# Designing a minibinder against a transglycosylase SLT domain protein

The target is a transglycosylase SLT domain-containing protein from Pseudomonadota.

Target sequence: MDLRHGTRTILGPLAFALFVAAGCTTQAPSAPIQALDSRALDIEARKNDVLRQLSECESGGTGESDRPIYGGRGAYVGRFQFSPRTVIGFVRDRDGRDLSYREAVALAHDHQQAAALAKYAIFERDAVSHWPLCNRKLGLDQQVAAIKSM

Starting binder sequence: QENDAELIPAWISEPERKDLYELYQKLSPKDRALFKEVMKNARSMSDKDYYSAIFYLHKKVDQ

The two are predicted to dock like this:
Amino acid sequence: MDLRHGTRTILGPLAFALFVAAGCTTQAPSAPIQALDSRALDIEARKNDVLRQLSECESGGTGESDRPIYGGRGAYVGRFQFSPRTVIGFVRDRDGRDLSYREAVALAHDHQQAAALAKYAIFERDAVSHWPLCNRKLGLDQQVAAIKSM
Amino acid sequence: QENDAELIPAWISEPERKDLYELYQKLSPKDRALFKEVMKNARSMSDKDYYSAIFYLHKKVDQ
């Protein structure tokens, strides 16, 4: 039993699978595919850096915390200081889903969902104007334009 | 309960109207009066003032 499913058999498929996953990225530079993957990763990293800067400016950046944060006497919510109207509008545009006020507040507090929505708003809907003070302070219009030219 | 266009102005989008209607149904009579005043002024209120008032009203029902 162990001889048929022994280390040799498992090592062979696992080694091939591991080699394919790692080796395909390093074995030969297939210029079009490798260039696109590397550029796409760089673009995503730059987008995420914009989000990090924005959240730090808006709320102090709170990291990966889902701790409730309110500004503007409750009118602005979470690390990105979304208004509930903004959340509802973008989720409807992105997903075709209608959120309640409470669901919009919960999304804005969730660090992963709020970051994904801000990323969508800024880079797919050119909506950096929803953050006018931090846009001005950080030069976000210019950073976004630079990323989109990549 | 009825979808009262007099209560919640027709220019307010459907997702927000649904949330506001559900909120109103849970409010005390005193807080319903405040809700109505907010709705009357909603078009002229800044988003900050409007959602500060909505936040306050939600706190009244969340206890």

Nothing here is measured in the lab: every structure and binding effect is a computational prediction.

## Helix 3 and its contacts across the target

Say we put H58R into the starting binder, which is the current lead. Does the model show a gain, a loss or no real change in binding? A loss. H58, on the binder's helix 3, rests against the target's Y101. Arginine keeps that contact but brings its positive charge close to the target's R102. Repulsion may be the cost, even though the binder's E22 gains a salt bridge to R102.

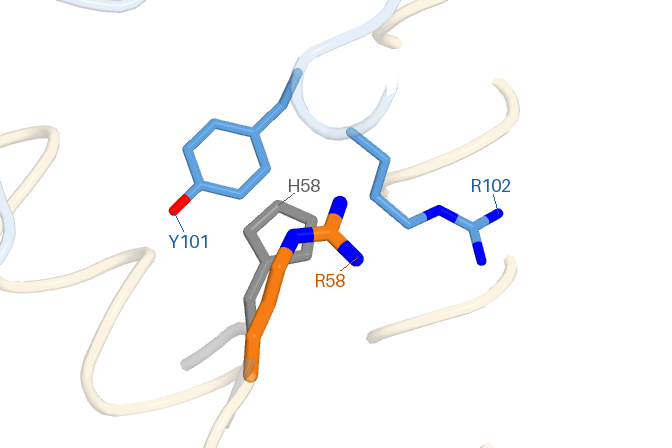
H58R near the target's Y101 and R102, with the old side chain in gray, the new one in orange and target residues in blue. In every panel, a dashed line is a polar contact in that particular model; some don't hold up in repeat predictions, and the text doesn't count them.

If we make I54G, does predicted binding suffer? Yes, badly. The binder's I54 also leans on the target's Y101, and the glycine mutant has no reliable docked position. Glycine removes the hydrophobic side chain and tends to loosen helices, and either effect could be responsible.

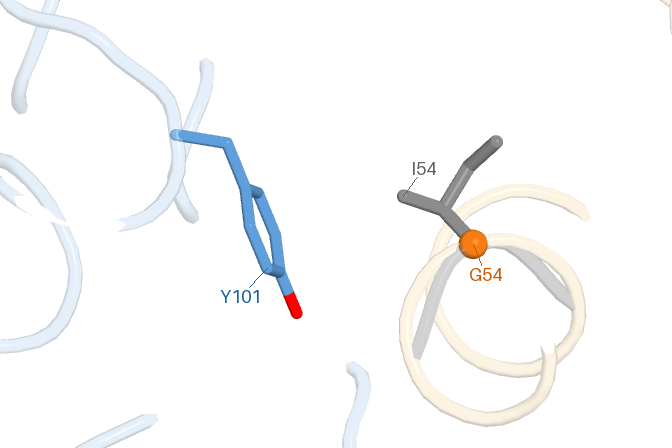
I54G laid onto the earlier pose, beside the target's Y101.

Suppose we introduce S52L. What happens to predicted binding? It falls sharply. The binder's S52 sits against the target's R73 and hydrogen-bonds to the backbone of G72 and R73. With leucine, the model cannot settle on a complex. A serine this close to a loop's backbone probably has little room to grow.

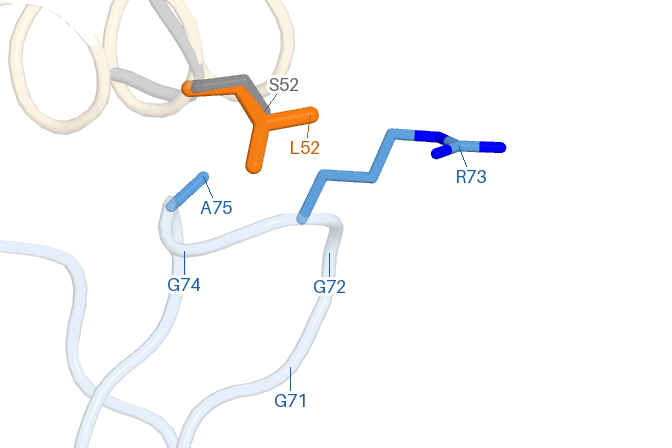
S52L overlaid on the earlier pose, with target residues G71 through A75.

Is D47S predicted to bind better than the current lead, worse or the same? Much worse. The binder's D47 forms a salt bridge with the target's R85. Serine is polar but cannot supply the negative charge, which may be why this mutant fails to dock convincingly.

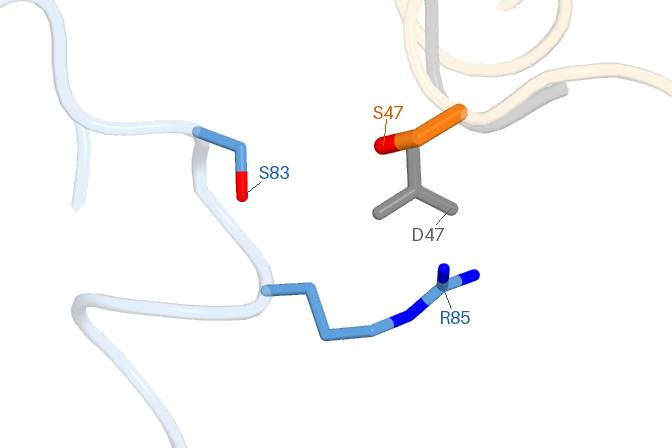
D47S in the earlier pose, near the target's S83 and R85.

Is F55V a favorable change in the model? No, it is strongly unfavorable. The binder's F55 lies against Y70 and G74 in the target's loop, and no dependable pose survives the swap. Valine is hydrophobic too, but probably cannot cover the same surface as a broad, flat ring.

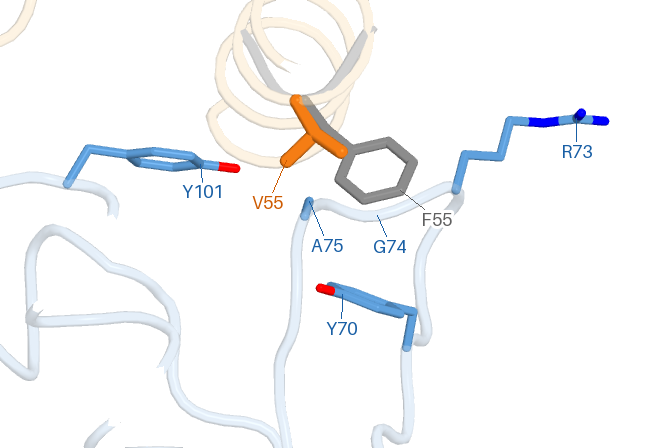
F55V laid onto the earlier pose, with the target's Y70, G74 and neighbors.

What does H58L do to predicted binding? It severely impairs it. Leucine might seem a natural partner for the target's Y101, yet the binder's placement becomes uncertain. Histidine's flat, polar ring apparently offers something that a purely greasy side chain does not.

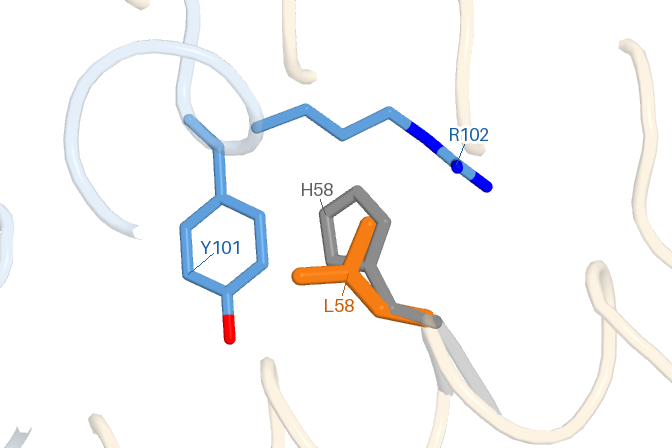
H58L overlaid on the earlier pose, beside the target's Y101 and R102.

Say we build in S52G. Is the prediction a gain, a loss or no real change? No real change, so the current lead keeps its serine. Glycine gives up the hydrogen bonds to the target's loop and only grazes R73 and A75. The binder's Y51 also loses its hydrogen bond to the backbone of the target's R85. Set beside the leucine result, this suggests that small size matters more at position 52 than the hydroxyl does.

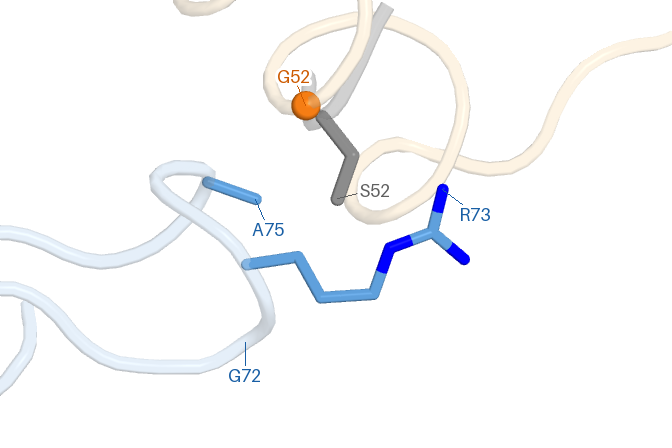
S52G next to the target's G72, R73 and A75.

## Helix 1 and the target's R85

Would E16G hurt predicted binding? Yes, severely. E16, on the binder's helix 1, joins D47 in forming salt bridges to the target's R85. Without it the model finds no trustworthy complex, perhaps because glycine both removes the acid and weakens the helix.

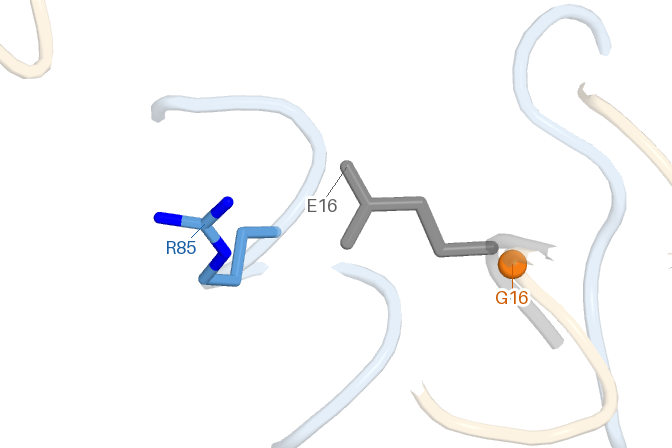
E16G laid onto the earlier pose, with the target's R85.

What happens to predicted binding with E16K? It drops steeply, again with no clear docking. Lysine suits a helix, but it puts a positive charge where the target presents R85. Taken together, the two mutants suggest that the acidic group itself matters.

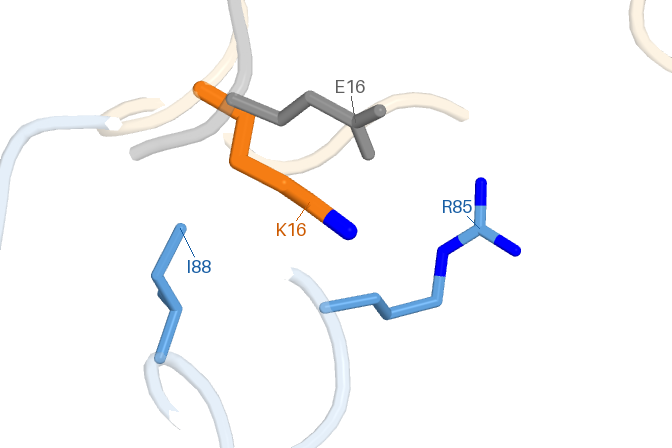
E16K in the earlier pose, near the target's R85 and I88.

## The binder's C-terminal end, near Y101 and R102

Does H58Y come out better, worse or the same in the model? Far worse. Tyrosine keeps an aromatic ring available for the target's Y101, but the mutant cannot be placed with confidence. A ring alone is evidently not enough, and histidine may suit this spot by being compact, polar and mostly uncharged.

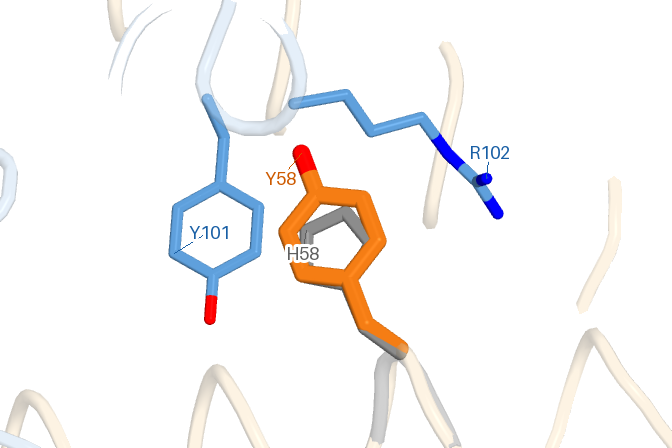
H58Y overlaid on the earlier pose, beside the target's Y101 and R102.

Is D62K favorable for predicted binding? Yes, and this mutant becomes the current lead. D62, in the binder's tail, forms a salt bridge with the target's R102, whereas lysine makes no lasting contact with the target. The contacts do not explain the gain, though they show that this salt bridge is dispensable.

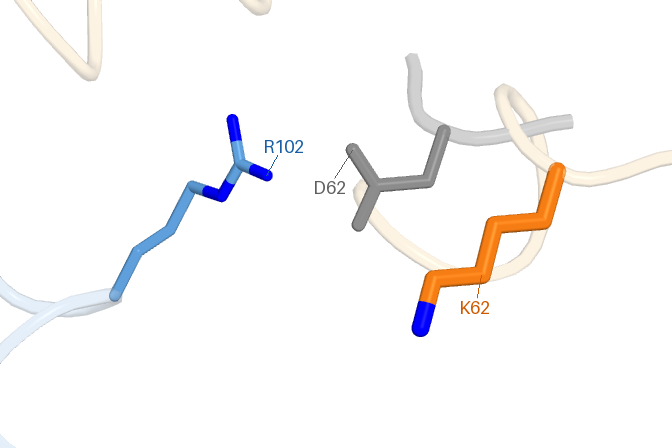
D62K and the target's R102.

## The target's loop around R73

How does D49M affect predicted binding? It impairs it greatly. In the current lead, which now carries K62, D49 on helix 3 forms a salt bridge with the target's R73. Neutral methionine cannot replace that pairing, a likely reason the binder no longer finds a well-defined position.

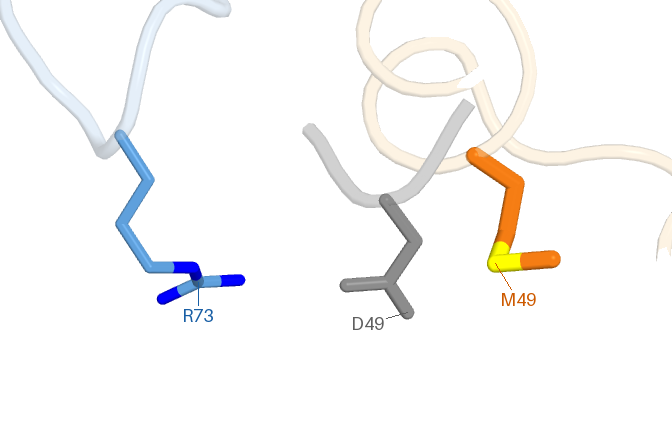
D49M laid onto the earlier pose, with the target's R73.

Say we try F55I. Should we expect a gain, a loss or no real change? A large loss. Isoleucine is a little bigger than valine, but it too leaves the complex unresolved. Both branch close to the backbone and lack a ring, so the target's Y70 and G74 seem to need phenylalanine's shape as well as its hydrophobicity.

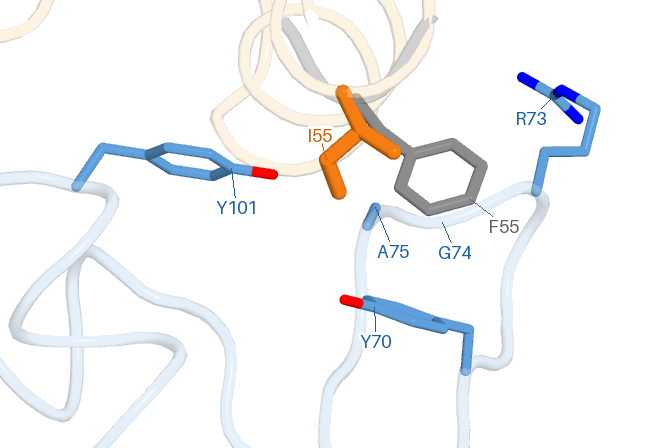
F55I overlaid on the earlier pose, with the target's Y70, G74 and neighbors.

## The target's S100 to R102 stretch

If we make D19E, does predicted binding suffer? No, it improves, and the mutation joins D62K in the current lead. D19, on the binder's helix 1, hydrogen-bonds to the target's S100 and touches S100 and R102. Glutamate keeps these contacts and adds hydrogen bonds to the backbone of Y101 and R102. Its extra carbon plausibly lets the acid reach backbone NH groups at the start of that target helix.

Other contacts shift too. The binder's D47 gains a hydrogen bond to the target's S83, and its K26 is no longer near the like-charged R102. Meanwhile, the binder's K48 loses contact with the target's A75, and S52 loses its bond to the R73 backbone.

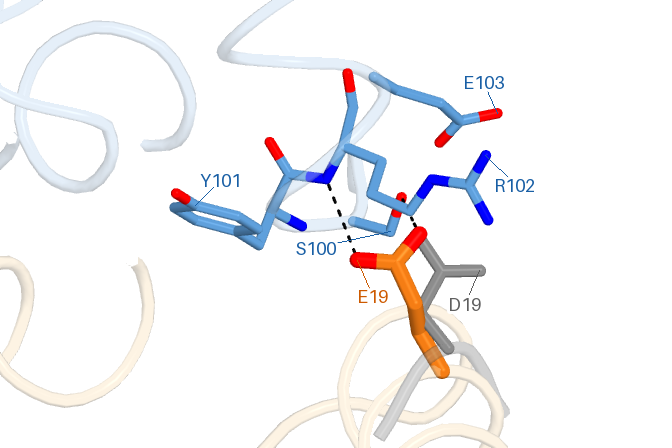
D19E beside target residues S100 through E103.

Suppose we follow with E19F. Where does predicted binding go? Sharply down, with no credible pose. Phenylalanine cannot accept the hydrogen bonds that glutamate makes with the target's S100, Y101 and R102, and its bulk may also crowd this polar site.

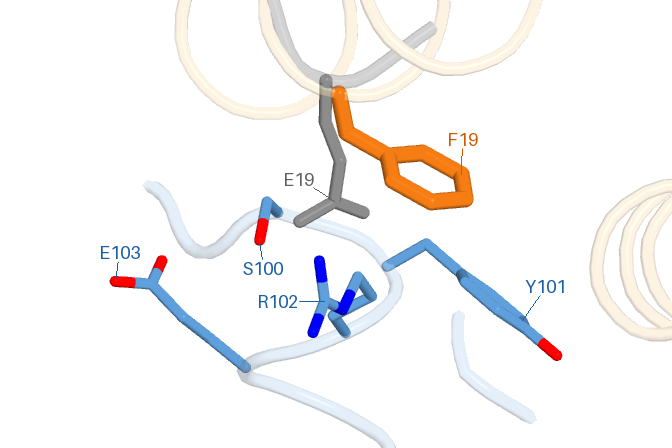
E19F laid onto the earlier pose, with target residues S100 through E103.

Is I54M expected to be better than the current lead, worse or the same? Better, so it is carried forward too. Like isoleucine, methionine nestles against the target's Y101. Its flexible, unbranched chain may fit the ring more comfortably, though the contacts alone do not settle this. Elsewhere, the binder's P15 gains contact with the target's L99 and S52 recovers its bond to the R73 backbone. The hydrogen bonds from the binder's D47 to S83 and from Y51 to the R85 backbone disappear.

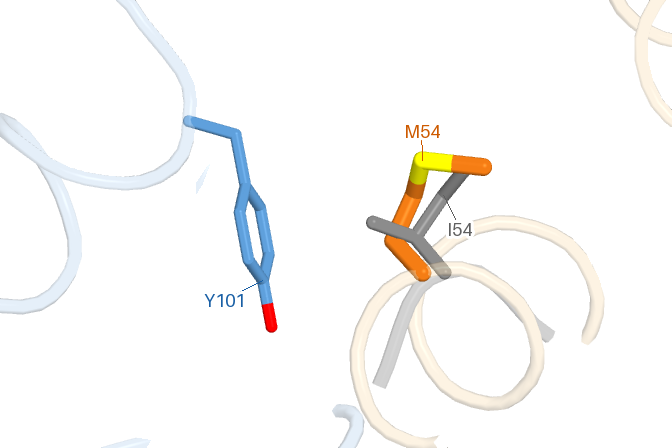
I54M next to the target's Y101.

## The start of helix 3, near R85 and R73

Does the model find D47W favorable? No, it is highly unfavorable. The binder's D47 both rests against the target's R85 and forms a salt bridge with it. Tryptophan can stack on arginine in principle, but here no convincing complex emerges. With small serine and large tryptophan both faring badly, the missing charge is the simplest explanation.

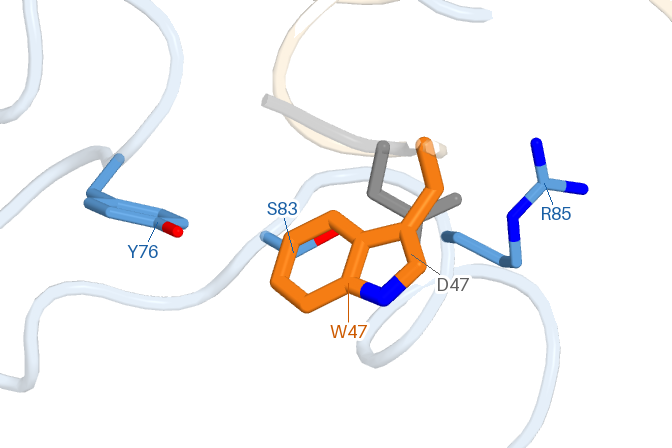
D47W overlaid on the earlier pose, near the target's Y76, S83 and R85.

What does S52Y do to modelled binding? It damages it heavily, leaving the docking uncertain. Tyrosine has a hydroxyl like serine, but carries it on a large ring that probably cannot fit against the target's G72 and R73. This agrees with glycine being tolerated here and leucine not.

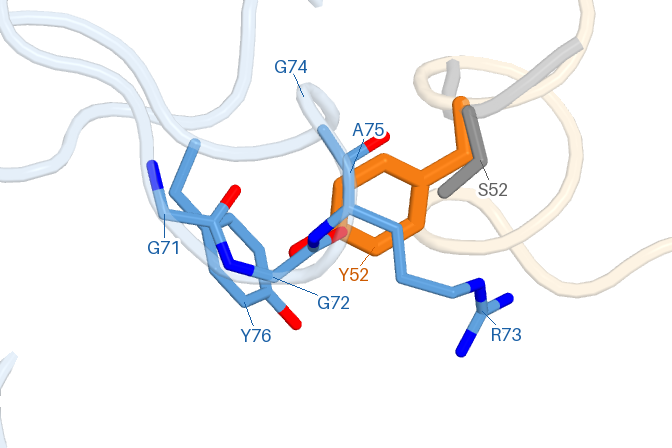
S52Y laid onto the earlier pose, with target residues G71 through Y76.

Say we engineer in K48S. Does the model show a gain, a loss or no real change? No real change, and the current lead keeps K48. This lysine touches the target's G72 and sits near the like-charged R73. Serine trades the contact and the repulsion for a hydrogen bond to R73, and the effects may roughly cancel.

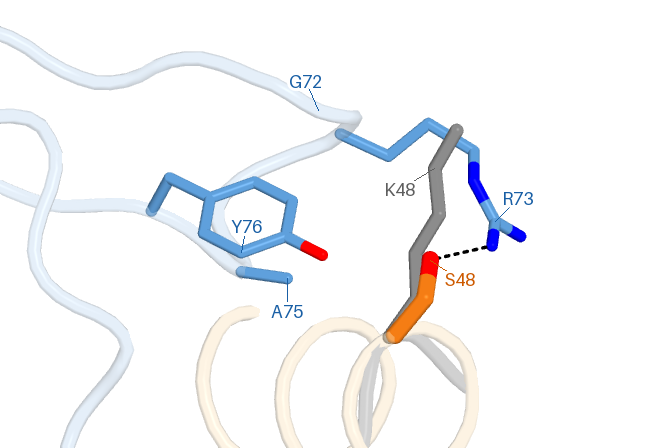
K48S beside the target's G72, R73, A75 and Y76.

## What this target wants from a binder

The best design combines D19E, I54M and D62K. It has a confidently modelled interface and is predicted to bind far better than the starting binder.

Final binder sequence: QENDAELIPAWISEPERKELYELYQKLSPKDRALFKEVMKNARSMSDKDYYSAMFYLHKKVKQ

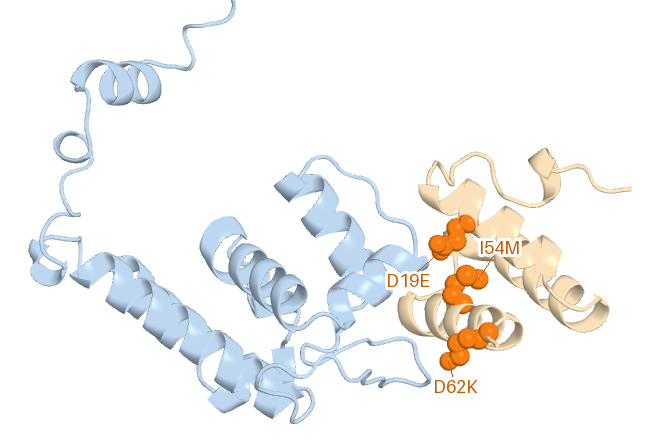
The final complex, with the target in pale blue, the binder in pale orange and the side chains that differ from the start as orange spheres.

The predictions favor acids facing the target's arginines and exposed backbone. On the binder, D47 pairs with R85, D49 pairs with R73, and E19 hydrogen-bonds along S100 to R102, where it outperforms aspartate. E16 also looks worth keeping, although its modelled partner moves from R85 at the start to Y101 in the final design. Not every salt bridge earns its place, since binder position 62 does better with lysine and no steady contact.

Around the target's Y101, the predictions favor methionine at binder position 54 and histidine at 58. The target's Y70 to A75 loop is best served by phenylalanine at 55 and a tiny residue, serine or glycine, at 52. Position 48 accepts lysine or serine. The binder's P15 and Y51 also contribute to the interface, but neither is tested by mutation.

The changes to avoid, by these predictions, are removing the acid at binder positions 16, 19, 47 or 49, adding bulk at 52, stripping the side chain from 54, replacing the ring at 55 with valine or isoleucine, and swapping H58 for arginine, leucine or tyrosine.